# Fitting an antibody to a DUF433 protein

The site on this bacterial DUF433 domain-containing protein posed a problem of mixed chemistry. Its helices and loops placed leucine, isoleucine, methionine and phenylalanine among charged side chains, so a binder had to cover nonpolar surface while leaving each charge either water or a partner.

Target sequence: METTLLNRITNNPAILTGKPVIRGMRISVEQILKMLARGISHEDILEEFPLLEDDDIKACLVYAANMISHDVERA

Starting antibody Fv: VH: QVQLVQSGAEVKKPGASVKVSCKAFGYLFLAHYLHWVRQAPGQGLEWVGWINLLDDVTNYAQKFQGRVTMTRDTSISTAYMELSRLRSDDTAVYYCARRHTPYDGLDIWGQGTMVTVSS VL: DIQMTQSPSSVSASVGDRVTIACRASESTGDDLNWYQQRPGKAPQLLIYAADKLESGVPSRFSGSGSGTDFTLTINSLQPEDFATYYCQQDHDGKVTFGGGTKLEIK

The two are predicted to dock like this:
């Protein structure tokens, strides 16, 4: 169940104009997904952003899947 | 060993263009925005614009709209700023600077590139 | 664009003094306010980000305060290396504006 992962994603109008961000930091889900799409590894992302945890990256993926998903097993 | 290294000084005539390069070392180039800031002799800092190195989206100060182009080559971790239709009041030191994610300060600056525009 | 007004434009002070530099925004910037030090002939260096957060490696005699439109940089017990020009910078609306600078000179 991905509910605890999704708790890592927050929205605050004062942070990046309300874009989904990781745990209130100025790192957006969009940025992480674009880095992954460029073939940048989890390890390289975590090395560059030491405040991140591997579950934060997983949370971005789960968030994106839920945004486009009709996953009724989770409802 | 995190650093930004810029191209050398340029002397240009009015009406010409200049292209300044900024090569990044020691960090993940695409992870942070890159800003360009200039400083005329004896004057304060003036923001020129930024580029999101990840997706090539740019944002320029109004003063430079139509004259500045910011690009990057991700294969060599290098950003560029091109300023066209130069005039004497474009004489300045041009800096590139990294905007640190997630803290948003300009935490790493290049050494600066002097651009002199003279007739 | 948000305009940044910095005061004073220059200040003379002695080693050991406390100096306060003000920065005022034409519109609210929230906490999106940074401070930089520039020594003669050098690139600027980040001192303070997010109004009051000290950049790594910056001595604790530097502090920032304020939010919204009124911000302050304070330097406690000036050292010889602190004589430089200081700039505030806002980054609130995706466009960046610098203050005009404050030159801190030895008395």
């Amino acid at each position: 169940m991905e509910t605890t992962l999704l708790n890592r994603i927050t929205n605050n109008p004062a942070i990046l104009t309300g874009k989904p961000v990781i745990r209130g930091m100025r790192i957006s889900v969009e940025q992480i997904l674009k880095m992954l799409a460029r073939g940048i590894s989890h390890e390289d992302i975590l090395e560059e952003f030491p405040l991140l945890e591997d579950d934060d990256i997983k949370a971005c993926l789960v968030y994106a899947a839920n945004m486009i998903s009709h996953d009724v097993e989770r409802a | 060993q995190v650093q930004l290294v810029q191209s050398g000084a340029e002397v240009k005539k009015p009406g010409a263009s200049v292209k300044v390069s900024c090569k990044a070392f020691g960090y993940l180039f695409l992870a942070h925005y890159l800003h360009w800031v200039r400083q005329a002799p004896g004057q304060g800092l003036e923001w020129v614009g930024w580029i999101n190195l990840l997706d090539d989206v740019t944002n320029y100060a109004q003063k430079f709209q139509g004259r500045v182009t910011m690009t990057r080559d991700t294969s060599i971790s290098t950003a560029y700023m091109e300023l066209s239709r130069l005039r004497s009041d474009d004489t300045a030191v041009y800096y590139c600077a990294r905007r640190h994610t997630p803290y948003d300060g300009l935490d790493i600056w290049g050494q600066g590139t002097m651009v002199t525009v003279s007739s | 664009d948000i305009q940044m007004t910095q005061s004073p434009s220059s200040v003379s002070a002695s080693v050991g003094d406390r100096v306060t530099i003000a920065c005022r925004a034409s519109e609210s910037t929230g906490d999106d306010l940074n401070w930089y030090q520039q020594r003669p002939g050098k690139a600027p260096q980040l001192l303070i980000y997010a109004a009051d957060k000290l950049e790594s490696g910056v001595p604790s005699r530097f502090s920032g305060s304020g939010s919204g439109t009124d911000f302050t940089l304070t330097i406690n017990s000036l050292q010889p290396e602190d004589f430089a020009t200081y700039y505030c910078q806002q980054d609130h609306d995706g466009k960046v504006t610098f203050g005009g600078g404050t030159k801190l000179e030895i008395k």

All structures and outcomes here are predictions from a structural model, plausible but untested by experiment. The prefixes H: and L: mark the binder's heavy and light chains, target residues have no prefix, and numbering is sequential along each chain. Each variant was built from and compared with the parent sequence, the best design at that point.

## 1. L:G94Y

With L:G94Y in the binder, affinity was predicted to hold roughly steady. The CDR-L3 glycine had no lasting contact, whereas tyrosine reached T17. The added contact brought no clear benefit, and the mutation was set aside.

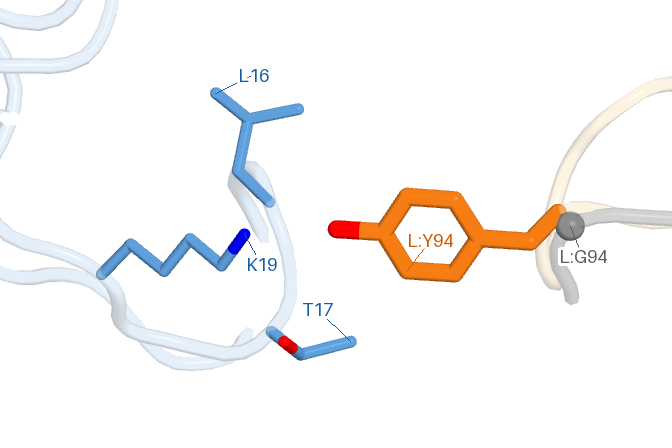
L:G94Y, with the old residue gray, the new one orange and target residues L16, T17 and K19 blue. Dashes in these pictures mark polar contacts in a single prediction; only those that persist from model to model count as bonds in the text.

## 2. H:L53P

H:L53P merited a look because it improved predicted binding. The CDR-H2 leucine had not engaged the target, and proline only grazed R38, although H:L30 gained contact with I40. Proline restricts the backbone and may have steadied the loop. This variant became the parent sequence.

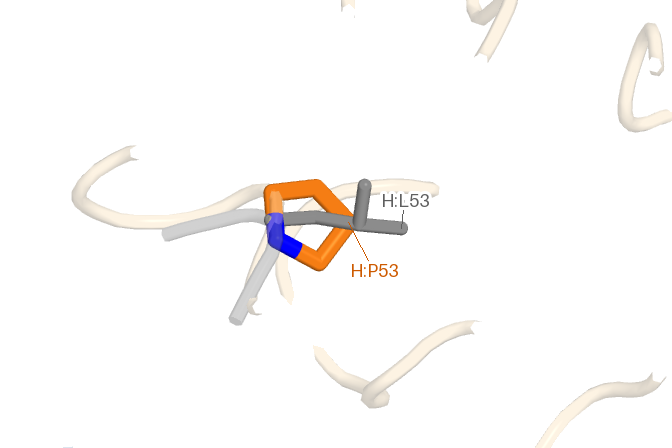
H:L53P, with no target residue near enough to be drawn.

## 3. H:L28Y, H:L54I, H:P102L and H:Y103N

This variant's predicted affinity sank far below that of the parent sequence. In CDR-H1, H:Y28 exchanged I40 for a hydrogen bond to D44, while H:I54 shifted its packing from Q31 to R38. In CDR-H3, H:L102 left R26 for F49 and H:N103 gave up L51. No single mutation could be blamed.

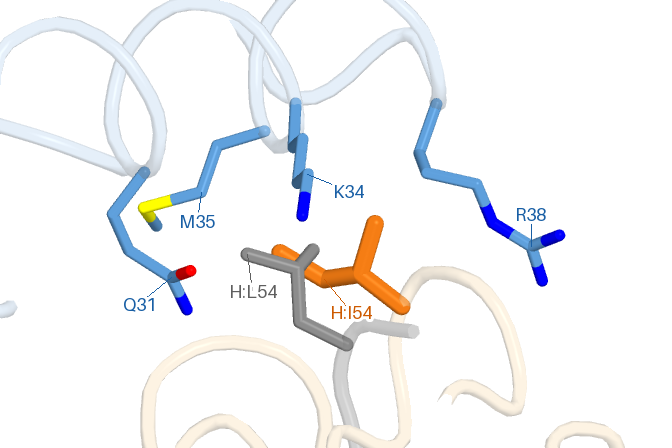
H:L54I beside Q31, K34, M35 and R38.

## 4. H:L54Y, H:D55W, H:Y103R and L:D32S

This variant was modelled as a far weaker binder, with no reliable placement on the target. Previously, H:L54 had nestled against Q31, K34 and M35, H:D55 had formed a salt bridge with K34, H:Y103 had covered L51 and L:D32 had brushed R26. Aromatic bulk may have crowded the helix, and removing acids while adding arginine plausibly suited the basic residues poorly.

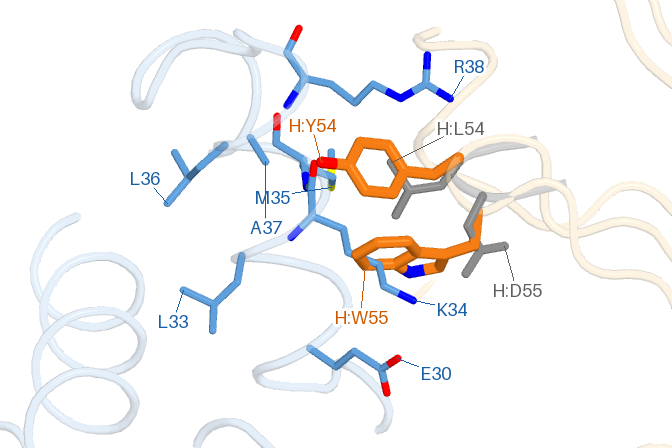
H:L54Y and H:D55W laid onto the earlier pose, near E30, K34, M35 and R38.

## 5. H:L54D, H:P102S and H:D104L

There was reason to expect that these mutations made binding much weaker, and no dependable complex emerged. They put a charge where leucine had met M35, removed the proline lying against R26 and I27, and deleted an acid paired with R26. Any of these could have contributed.

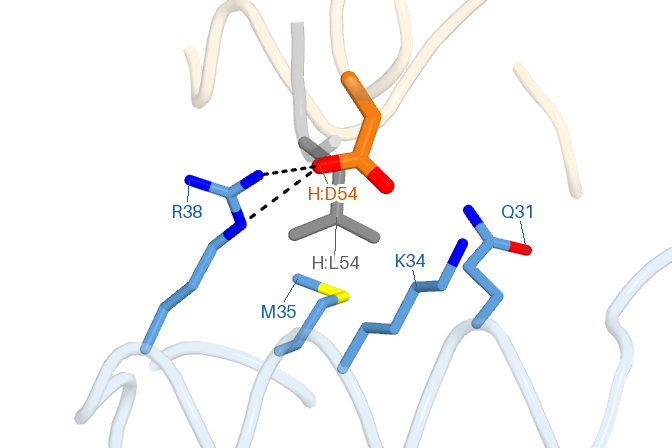
H:L54D with Q31, K34, M35 and R38.

## 6. H:H100V

Once the binder carried H:H100V, its predicted affinity fell. Neither residue at this CDR-H3 position held a contact with the target, and H:P102 even gained one with M25. The contacts did not explain the loss.

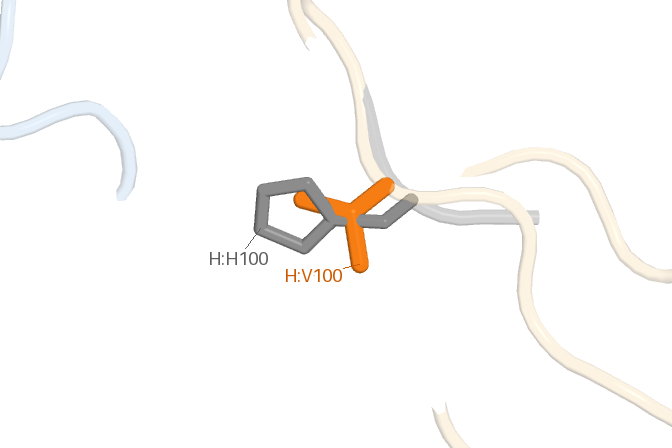
H:H100V, with no target residue within drawing range.

## 7. H:R99A, H:T101S and H:L106F

This CDR-H3 combination deserved attention because it impaired modelled binding. Alanine removed a positive charge near R26, but serine, lacking threonine's methyl group, lost I27 and kept only F49. Position H:106 stayed off the target, and H:P102 slipped from R26. Thinner nonpolar packing was a possible cause, though not an isolated one.

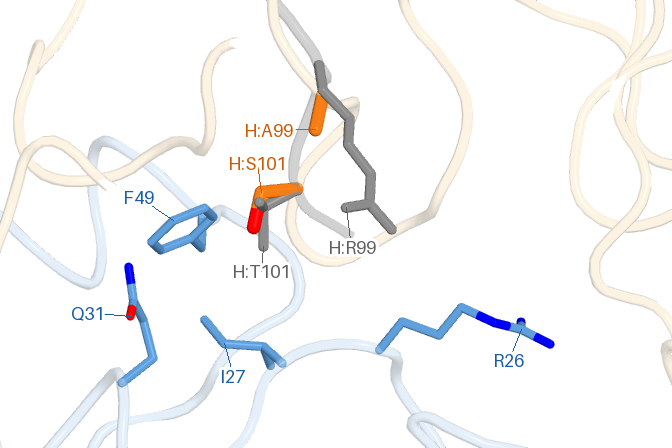
H:T101S and H:R99A with R26, I27, Q31 and F49.

## 8. H:A31L, H:R98K and H:R99L

This variant's computed affinity dropped below that of the parent sequence. H:L31 reached M35 and I40 but forfeited alanine's backbone hydrogen bond to Q31. H:L28 and H:L30 both lost I40, suggesting that the larger residue displaced its neighbours. The arginines had lain near E48 and R26, respectively, and neither replacement engaged the target.

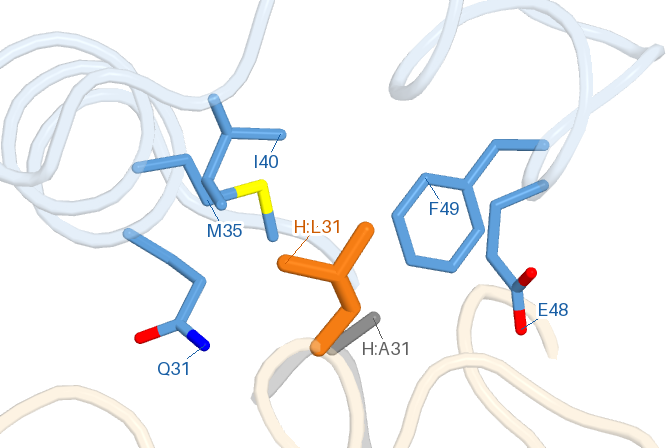
H:A31L among Q31, M35, I40, E48 and F49.

## 9. H:H32Y

The H:H32Y variant was predicted to be a weaker binder than the parent sequence. This CDR-H1 tyrosine preserved histidine's hydrogen bond to E48 and added contact with F49, while H:A31 lost its hold on E48. Those contacts gave no clear reason for the decline.

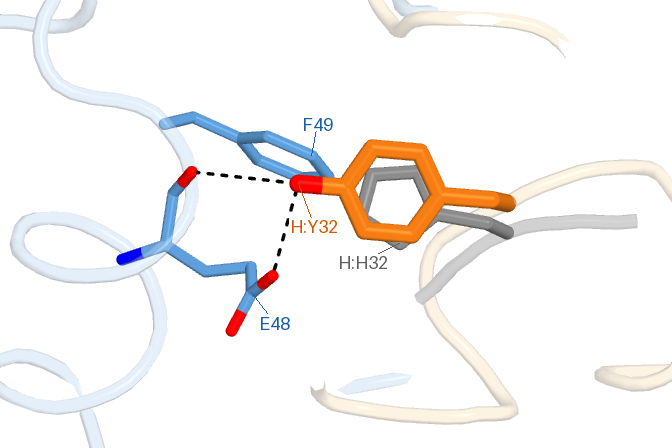
H:H32Y beside E48 and F49.

## 10. H:R99Y

H:R99Y was expected to make binding much weaker. Arginine had sat near the like-charged R26, which tyrosine merely skimmed. Relieving that repulsion should by itself have helped, so the arginine may have had another role, perhaps in shaping CDR-H3.

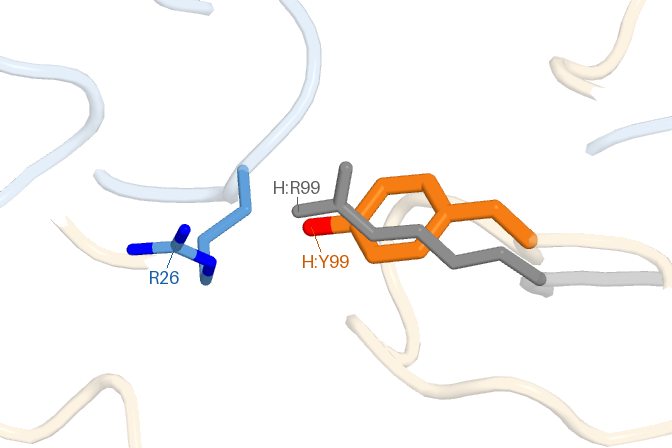
H:R99Y beside R26.

## 11. H:Y27N, H:L54A and H:R99L

With these mutations, predicted affinity fell steeply, and the binder found no convincing position. H:Y27 had only brushed E48, but alanine removed most of a side chain resting on Q31, K34 and M35, and H:R99 was again missing. Their separate costs remained unknown.

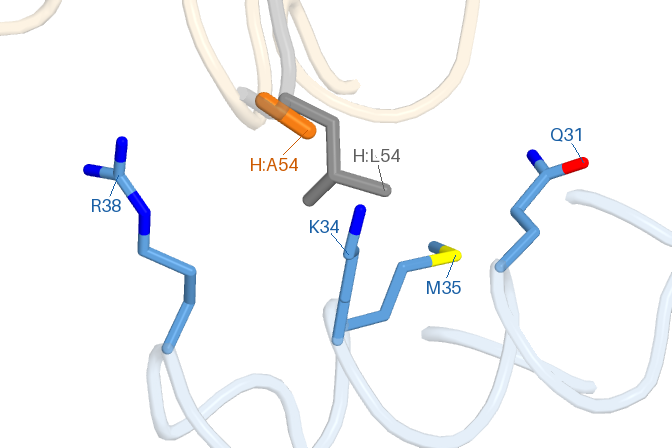
H:L54A laid onto the earlier pose, with Q31, K34, M35 and R38.

## 12. H:H32V, H:T101L and H:Y103Q

This set was instructive because it severely impaired predicted binding. Valine could not keep histidine's hydrogen bond to E48, H:L101 abandoned I27 and F49 for R26, and H:Q103 lost L51. New hydrogen bonds from H:N52 to Q31 and from H:H100 to E48 apparently did not compensate.

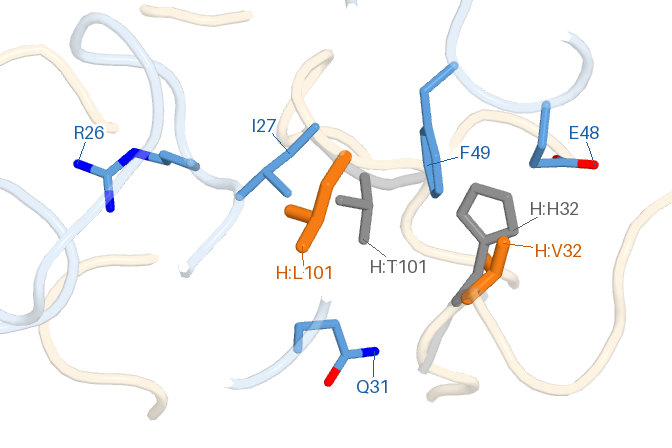
H:T101L and H:H32V with R26, I27, Q31, E48 and F49.

## 13. H:L54I, H:D104W and L:G94Y

This variant's predicted affinity rose above that of the parent sequence. H:W104 surrendered aspartate's salt bridge but lay against L16 and R26 and hydrogen-bonded to the R26 backbone. An indole suits such a spot, offering both a broad face and an NH donor. L:Y94 also reached L16, while H:I54 kept K34 and M35 but released Q31, which bonded to H:N52. Credit could not be divided, and all three mutations were carried forward.

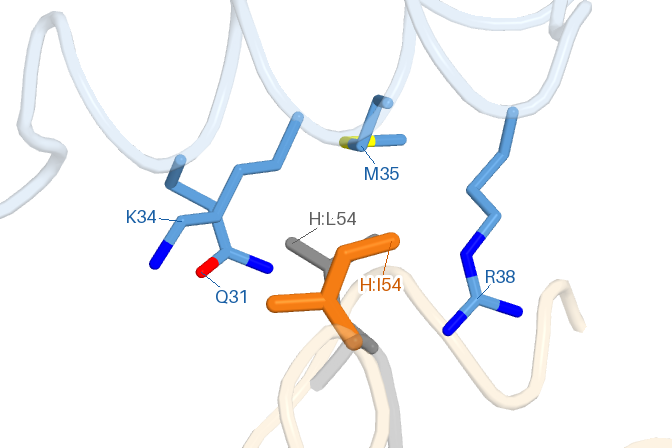
H:L54I with Q31, K34, M35 and R38.

## 14. H:W104Q

The H:W104Q variant was a weaker binder in the model than the new parent sequence. Glutamine still touched and hydrogen-bonded to R26, but lost L16, and the salt bridge from L:D91 to R26 disappeared. The tryptophan ring therefore seemed to supply something that a flexible amide could not, and it was retained.

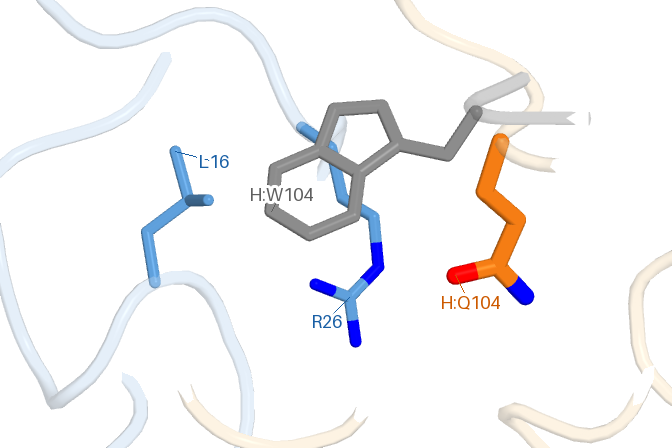
H:W104Q beside L16 and R26.

## 15. H:H32Y, H:Y33V, H:Y103Q and L:G30Y

There was reason to expect that these mutations made binding stronger. H:Y32 added a hydrogen bond to the E48 backbone. In CDR-L1, L:Y30 reached A14 where glycine had made no contact, and L:H92 joined it. H:V33 lost a faint contact with Q31, and H:Q103 let go of L51. Both H:H32Y and H:Y103Q had appeared in losing variants, so either context mattered or their partners outweighed them. All four entered the parent sequence.

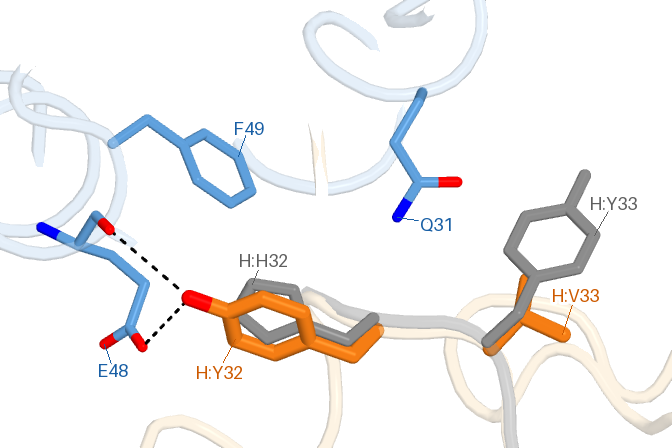
H:H32Y and H:Y33V with Q31, E48 and F49.

## 16. H:H100V, L:K53N and L:H92Y

When the binder carried this set, its predicted affinity fell sharply. L:Y92 kept A14 and added T17 and a hydrogen bond to the P13 backbone, while the other two positions stayed clear of the target. However, H:W104 lost L16 and its bond to the R26 backbone, and H:Y32 lost its bond to the E48 backbone. These losses may have outweighed the local gain.

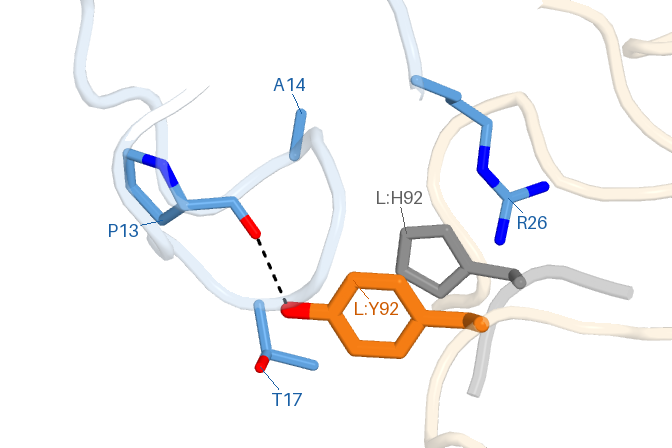
L:H92Y with P13, A14, T17 and R26.

## What the target asked of a binder

The best design was variant 15, predicted to bind far better than the start. It carried H:H32Y, H:Y33V, H:L53P, H:L54I, H:Y103Q, H:D104W, L:G30Y and L:G94Y.

Final sequence: VH: QVQLVQSGAEVKKPGASVKVSCKAFGYLFLAYVLHWVRQAPGQGLEWVGWINPIDDVTNYAQKFQGRVTMTRDTSISTAYMELSRLRSDDTAVYYCARRHTPQWGLDIWGQGTMVTVSS VL: DIQMTQSPSSVSASVGDRVTIACRASESTYDDLNWYQQRPGKAPQLLIYAADKLESGVPSRFSGSGSGTDFTLTINSLQPEDFATYYCQQDHDYKVTFGGGTKLEIK

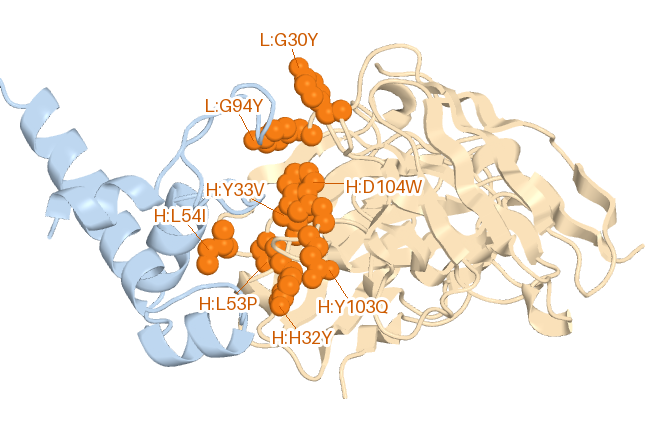
The final complex, with the target pale blue, the binder pale orange and side chains changed from the start as orange spheres.

Along the target's helices, the predictions favored compact nonpolar side chains: leucines at H:28 and H:30 near I40, alanine at H:31, and leucine or isoleucine at H:54 against K34 and M35, with proline next door at H:53. Polar partners completed this region, with H:N52 for Q31, H:D55 for K34, and histidine or, in the final context, tyrosine at H:32 for E48.

At the target's loops, they favored H:T101 and H:P102 over I27, tryptophan at H:104 against L16 and R26, and the acids L:D32 and L:D91 paired with R26. Tyrosines at L:30 and L:94 extended coverage to A14, L16 and T17, though neither was shown to help alone.

The predictions disfavored every variant that replaced H:R99 or H:H100, despite how little these residues touched the target. Combinations that altered H:T101 or H:P102, or put alanine, aspartate or tyrosine at H:54, also fared poorly, as did several that gained new contacts while disturbing established ones.